# Fitting a minibinder to a DNA-binding protein

The site on this DNA-binding protein poses a mixed chemical problem. Acidic side chains lie among nonpolar and aromatic ones, and much of the surface is loop, with backbone groups open to hydrogen bonding. A binder has to cover the greasy parts without leaving buried polar groups unpaired.

Target sequence: MDASGQPTLDEIEDRFAALAAGRLSRDEADRWAARWVVEDGTAWDDLSWWALNCLYGIDVPAGESGGYLHDDEQVRGWLAELRKRRAR

Starting minibinder, 92 residues: PSMKEVREELDKKVEELIEKGKSAEKILVFAATFLLENGQDDPSANKYILQTYVEAAKKLGEPYDAPEIYNILQNAKNPEEKIEKLEEVAAQ

Predicted structure:
Amino acid sequence: MDASGQPTLDEIEDRFAALAAGRLSRDEADRWAARWVVEDGTAWDDLSWWALNCLYGIDVPAGESGGYLHDDEQVRGWLAELRKRRAR
Amino acid sequence: PSMKEVREELDKKVEELIEKGKSAEKILVFAATFLLENGQDDPSANKYILQTYVEAAKKLGEPYDAPEIYNILQNAKNPEEKIEKLEEVAAQ
């Protein structure tokens, strides 16, 4: 967290990793990301903004029969992409 | 008004529509139109629209297909096409 209270990319990745590992629920991840995504005037680098928007709405169910709009495979794929883009 | 204030006002209006028995698909069109008219068409707005629709469908006991709606929201060429396609869903 920087001096403004805004999460760093490290902190965003930590939340993403916790979600993928099951240490953070989808509801918790969505609520945390929502705090930042809906703030007017906050400046984000492109990668942080992309990652926050992956987490925002991560708890949306696919339909009445169960499952999620973004399944666990997609979450793991996004985390891998985040790590890949950070290593560049 | 702030993004948060606009969304809070949307929530109030959606609750009224649910009480009046409007279908979740009509609520979907309303939410998308309301946010667009208030200048919100970013990726977070698409998720908010989708969340609003899904919650309305749950409260109304209606089936829903979140991937279908999300695909429309994410792939529309412009905001006008987005509304048009959502209206097609609601016109059944």

None of these binders has been made or tested, and all structures and outcomes are predictions. Each step mutates the template, meaning the best design so far, and is ranked against it.

## R7A

Problem: What happens when binder Arg7, in helix 1, becomes alanine?

Solution: The design ranks better and becomes the template. Arg7 only grazes target Val38 and Tyr56, and alanine makes no lasting contact. Removing the long chain may let neighbours settle: binder Tyr48 and Gln51 gain packing against those two residues respectively, although binder Met3 loses a backbone hydrogen bond and Ser44 its packing.

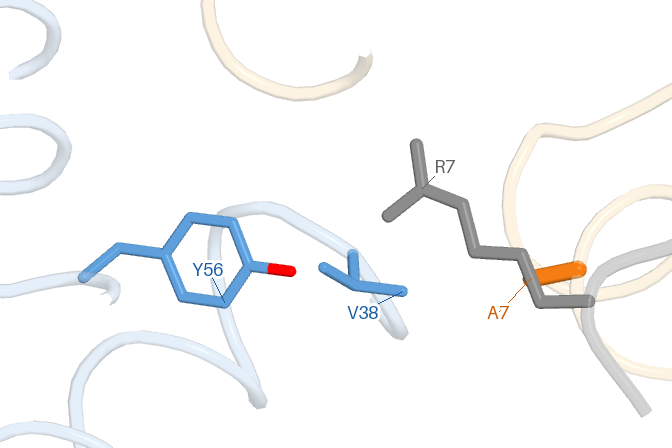
R7A, with the old side chain gray, the new one orange, and target Val38 and Tyr56 blue. The close-ups each come from a single predicted structure, whose polar contacts are dashed; the description keeps to bonds found in a majority of the models.

## K58M

Problem: How does methionine fare in place of binder Lys58, in helix 3?

Solution: It ranks worse. Lysine brushes target Pro61 and methionine has no steady partner, a difference too small to explain the result.

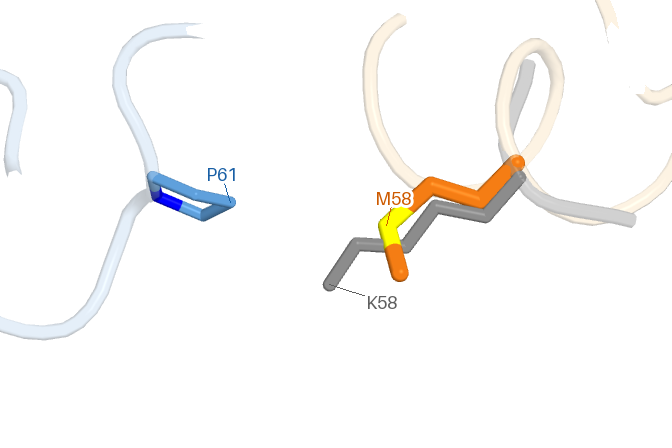
K58M beside target Pro61.

## Y64T

Problem: What does threonine do at binder loop residue Tyr64?

Solution: This variant ranks far worse. Tyrosine lies along target Pro61, Ala62, Gly63 and Glu64 and hydrogen-bonds to the Gly63 backbone. Threonine holds none of these contacts and the binder docks differently, suggesting that the ring anchors it.

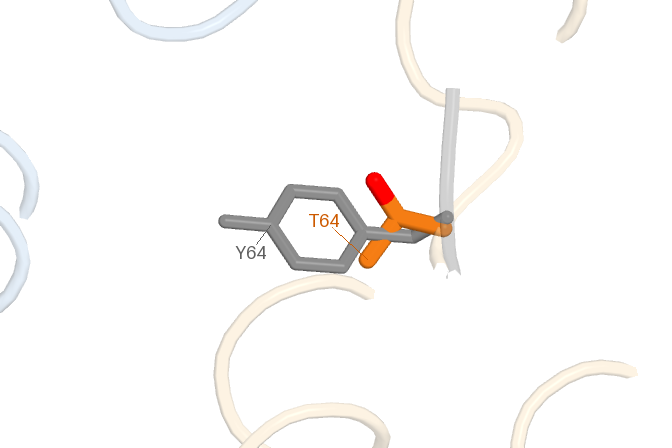
Y64T, with the old binder laid onto the new pose and no target residue near enough to draw.

## Q51S/E62K

Problem: What if binder Gln51 in helix 3 becomes serine and loop residue Glu62 becomes lysine?

Solution: The pair ranks worse. Gln51 hydrogen-bonds to target Asp30 and Tyr56, whereas serine merely skims target Val60. Binder position 62 stays at the fringe of target Glu64. The lost bonds are a plausible cause, but the two effects cannot be separated.

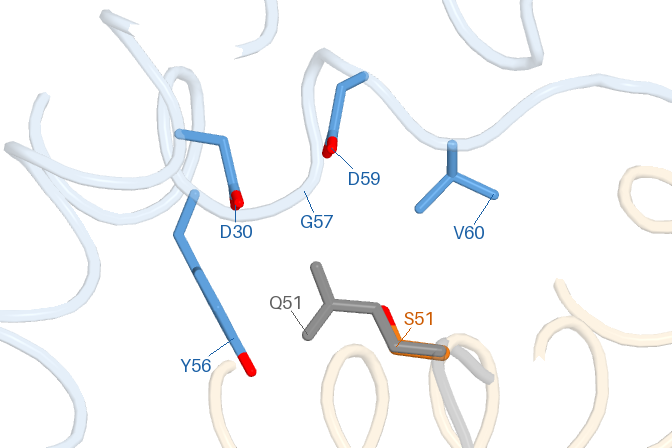
Q51S with target Asp30, Tyr56 and Val60.

## E62L

Problem: How does leucine compare with Glu62 in the binder's loop?

Solution: Leucine ranks far worse. Both residues hardly reach target Glu64, yet binder Gln51 loses its bond to target Asp30, and binder Tyr64 its packing against target Ala62 and Glu64. The harm seems indirect, perhaps through a change in loop shape.

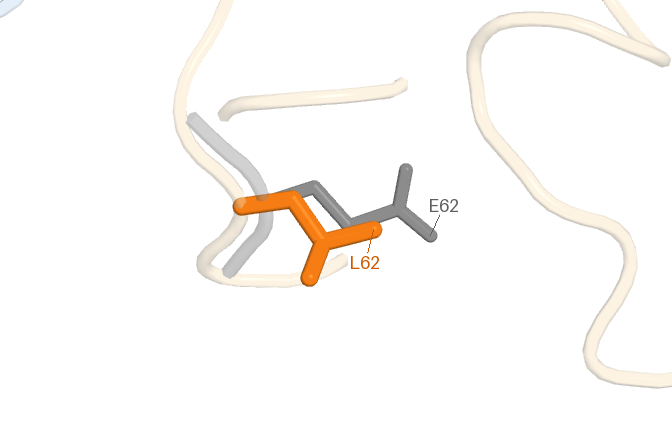
E62L, with no target residue close enough to show.

## P43N/D65T

Problem: What follows from asparagine at binder Pro43 in helix 3, with threonine at loop residue Asp65?

Solution: Together they rank worse. Before and after, the two positions make only glancing contact, with target Asn53 and Ala62 respectively. Binder Tyr64 stops packing against target Ala62, which may contribute, but neither mutation can be singled out.

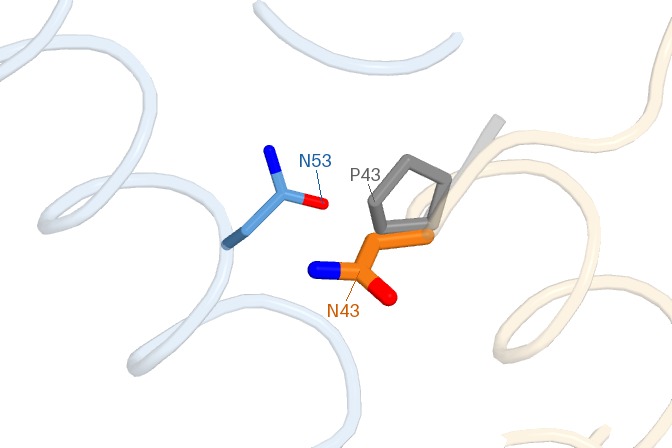
P43N near target Asn53.

## K47Y

Problem: What is the effect of tyrosine at binder Lys47, in helix 3?

Solution: The result ranks far worse. Tyrosine keeps lysine's packing against target Tyr56 and a hydrogen bond to target His70, and adds contact with Gly57. The bond to the Tyr56 backbone disappears, as does binder Tyr64's packing against target Glu64. A rigid ring may be too bulky here.

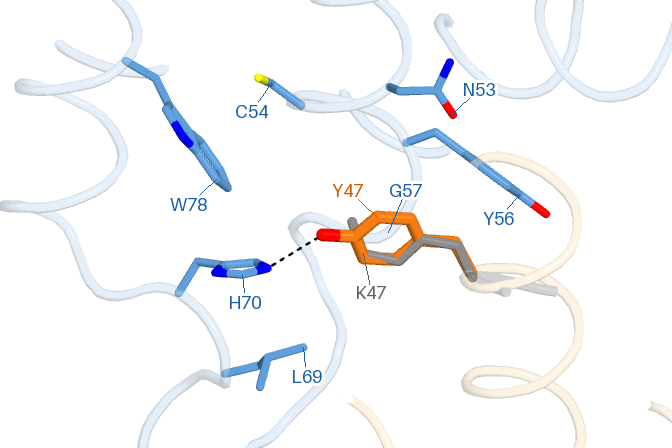
K47Y among target Tyr56, Gly57, His70 and their neighbours.

## A66L

Problem: Where does leucine at binder Ala66, in helix 4, leave the design?

Solution: It ranks far worse. The backbone hydrogen bond with target Ala62 survives, but alanine's packing against that residue is gone. Binder Tyr48, Leu50 and Tyr64 also lose contacts, as though the larger side chain props the surfaces apart.

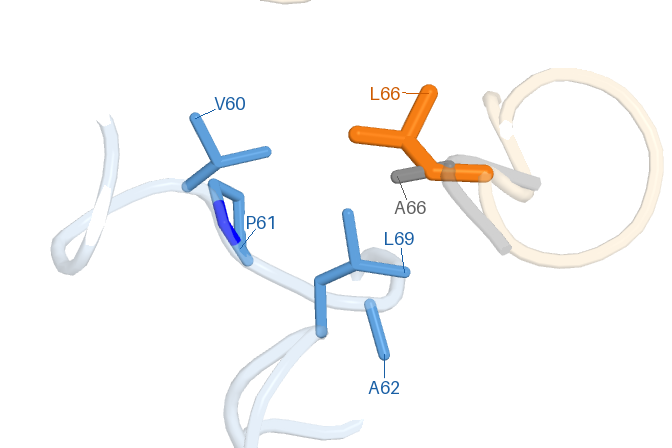
A66L with target Val60, Pro61, Ala62 and Leu69.

## Y64I

Problem: How does isoleucine do in place of Tyr64 in the binder's loop?

Solution: Isoleucine ranks far worse. Of the four target residues that tyrosine covers, it packs against only Gly63, and without the hydrogen bond. Being nonpolar is apparently not enough, and a broad, flat face seems to matter.

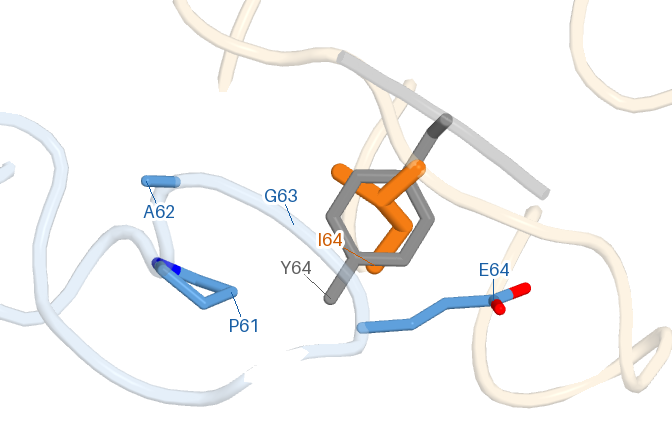
Y64I along target Pro61 to Glu64.

## M3Q/A66V

Problem: What if binder Met3 in helix 1 becomes glutamine and Ala66 in helix 4 becomes valine?

Solution: The combination ranks worse. Glutamine trades packing against target Val38 for hydrogen bonds with target Val37 and Asp40. Valine retains alanine's contacts and adds target Val60, Pro61 and Leu69, but binder Tyr48, Leu50 and Tyr64 lose packing. Local gains may cost the wider fit, with either mutation potentially responsible.

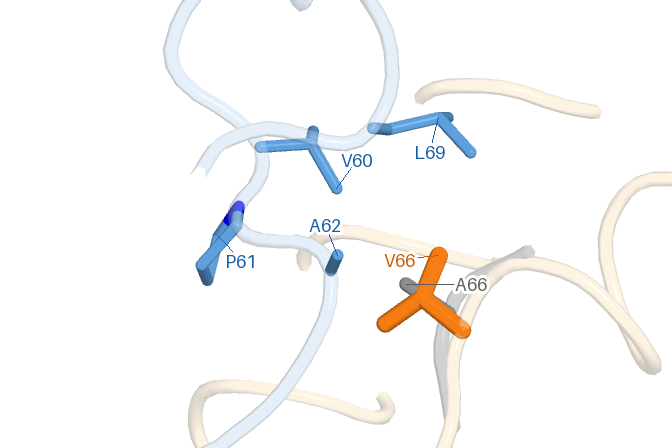
A66V amid target Val60, Pro61, Ala62 and Leu69.

## K47M/E62H

Problem: What comes of methionine at binder Lys47 in helix 3, plus histidine at loop residue Glu62?

Solution: This pair ranks far worse. Methionine rests against target Tyr56 and Gly57 without lysine's two hydrogen bonds, and histidine loses the faint contact with target Glu64. Binder Met3 also comes off target Val38. This step alone cannot divide the blame.

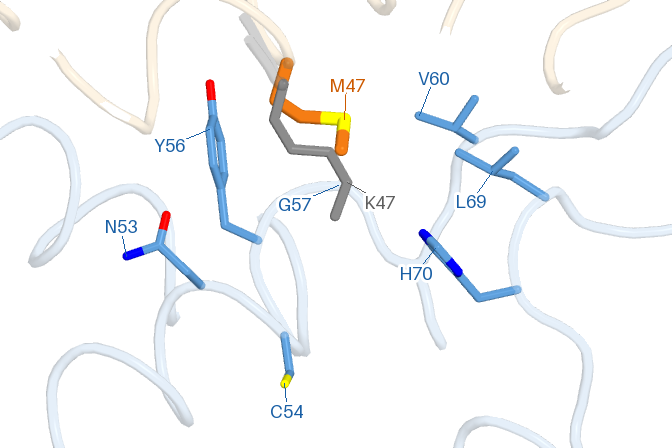
K47M with target Tyr56, Gly57, His70 and nearby residues.

## A66I

Problem: How does the design respond to isoleucine at binder Ala66, in helix 4?

Solution: It ranks far worse. Isoleucine keeps both contacts with target Ala62 and reaches target Leu69, but binder Pro67 loses its own hold on Leu69. Binder Tyr48 and Tyr64 also give up packing, while Ser44 gains some. Crowding is again a likely cause.

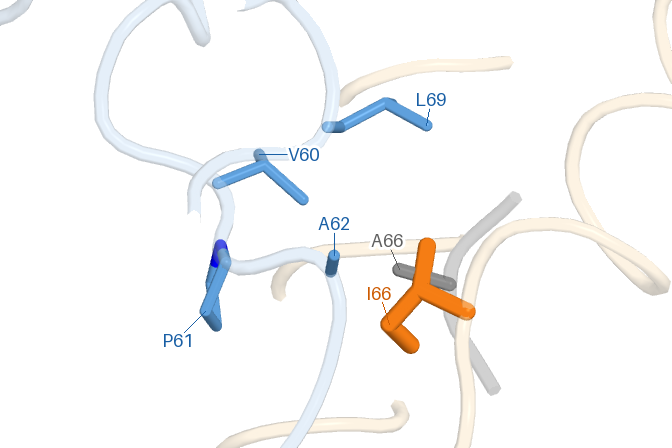
A66I beside target Val60, Pro61, Ala62 and Leu69.

## S44A/Y64F

Problem: What happens when binder Ser44 in helix 3 becomes alanine and loop residue Tyr64 becomes phenylalanine?

Solution: The pair ranks better, and both mutations join the template. Where serine makes only light contacts, alanine packs against target Trp49 and hydrogen-bonds through its backbone to target Asn53. Phenylalanine still covers target Pro61 to Glu64, exchanging the bond to Gly63 for one from its backbone to Glu64. The tyrosine hydroxyl looks dispensable, though neither mutation earns the credit alone.

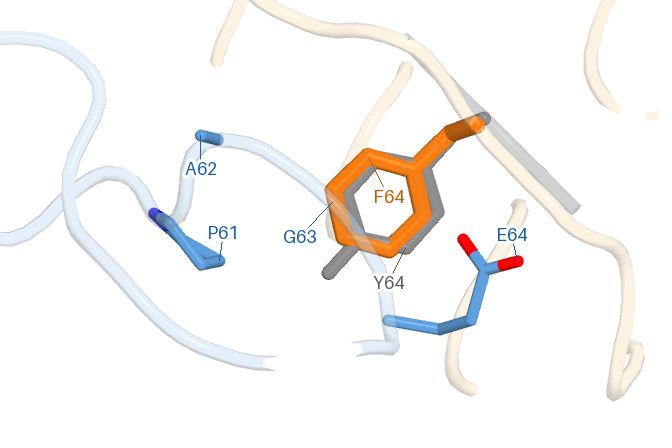
Y64F along target Pro61 to Glu64.

## P63A

Problem: What does alanine do at Pro63 in the binder's loop?

Solution: It ranks about level, and the template keeps proline. Either residue just brushes target Glu64, so this side chain probably contributes little to the interface.

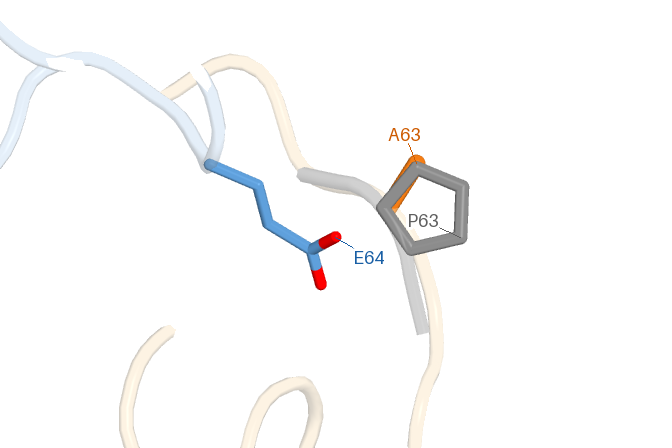
P63A near target Glu64.

## M3V

Problem: How does valine compare with binder Met3, in helix 1?

Solution: Valine ranks worse. Both pack against target Val38, but binder Lys4 loses its backbone bond with that residue, and binder Ala44 its packing against target Trp49. The shorter, branched side chain may seat helix 1 differently.

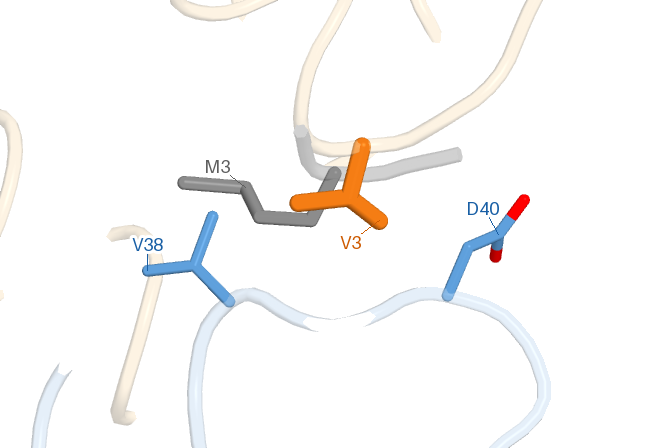
M3V with target Val38 and Asp40.

## V54L

Problem: What if binder Val54, in helix 3, becomes leucine?

Solution: The variant ranks far worse. Packing shifts from target Pro61 to Val60, while binder Lys4 loses its bond with target Val38 and binder Ala44 its packing against target Trp49. One extra carbon may be enough to displace the helix.

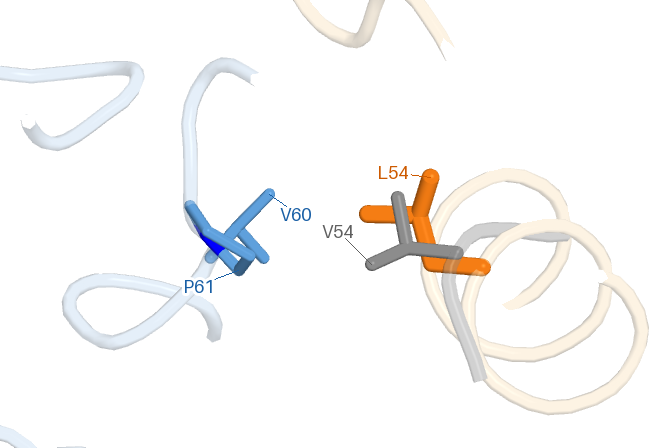
V54L beside target Val60 and Pro61.

## K47M

Problem: What is the effect of methionine alone at binder Lys47, in helix 3?

Solution: It ranks better and is carried forward. Methionine gives up lysine's contacts with target His70 and its bond to the target Tyr56 backbone, and lies against Tyr56 and Gly57. Binder Ala44 gains packing against target Val37. A flexible, neutral chain may fit without the cost of burying a charge. The contrast with K47M/E62H could reflect either E62H or the changed template.

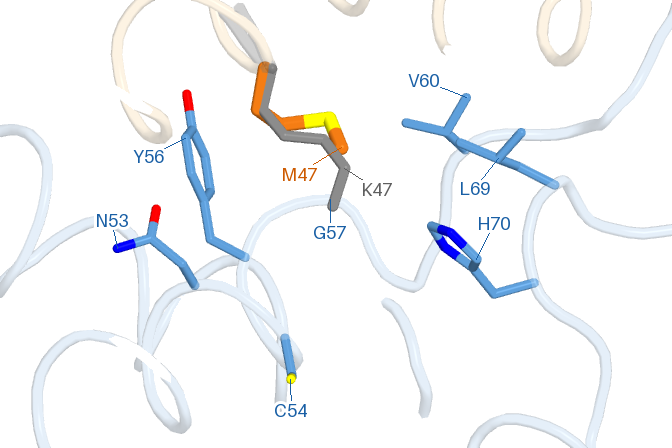
K47M among target Tyr56, Gly57, His70 and their neighbours.

## Q51N

Problem: How does asparagine fare at binder Gln51, in helix 3?

Solution: It ranks far worse. The hydrogen bonds to target Asp30 and Tyr56 vanish, leaving faint contacts with Tyr56, Gly57 and Val60, and binder Lys4 loses its bond with target Val38. The same amide on a shorter arm probably cannot reach.

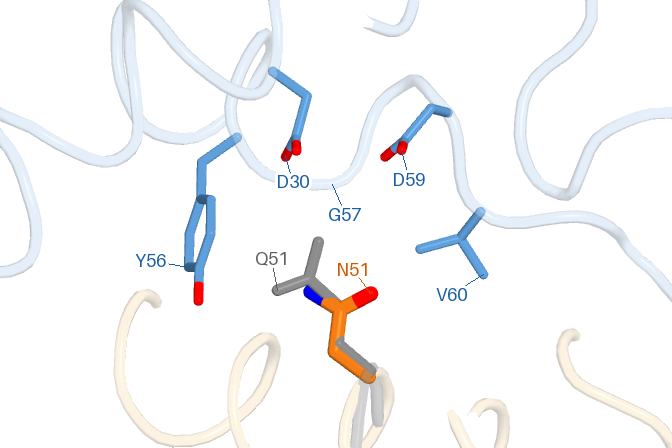
Q51N with target Asp30, Tyr56, Gly57 and Val60.

## R7A/S44A/K47M/Y64F

The best design overall carries these four mutations. It ranks far better than the start, and its interface is predicted with confidence.

Final sequence: PSMKEVAEELDKKVEELIEKGKSAEKILVFAATFLLENGQDDPAANMYILQTYVEAAKKLGEPFDAPEIYNILQNAKNPEEKIEKLEEVAAQ

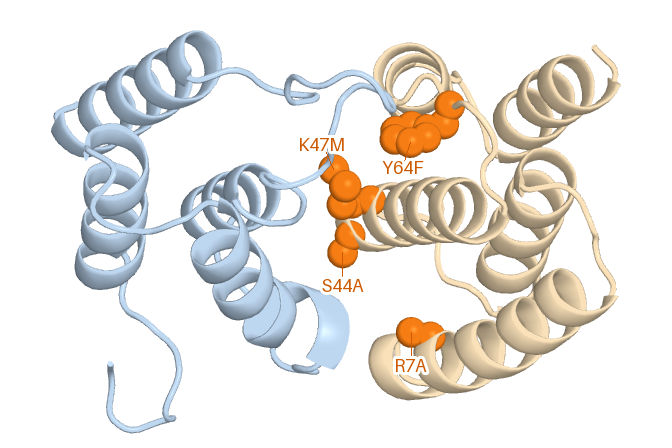
The final complex, with the target pale blue, the binder pale orange, and side chains that differ from the start as orange spheres.

## What does this target want from a binder?

Along the target's loop, the predictions favor an aromatic ring at binder position 64, spread over target Pro61 to Glu64, and alanine at binder position 66, sharing a backbone bond with target Ala62. Binder Leu50 and Val54 cover target Val60 and Pro61, while binder Pro67 and Tyr70 meet target Leu69.

Around target Tyr56, they favor binder Gln51, long enough to bond to both that residue and target Asp30, alongside a flexible Met47 and a small Ala44 in the design carrying Phe64. At target Val38, they favor packing by binder Met3 and Tyr48 and a backbone bond from Lys4, with alanine rather than arginine at binder position 7.

The changes to avoid in the binder are removing the ring at 64, shortening Gln51 or Met3, enlarging Val54 or Ala66, and placing tyrosine at 47. Binder Lys58 and Glu62 scarcely meet the target, yet the nonpolar replacements tried there rank worse, so a residue with little contact is not necessarily free to change.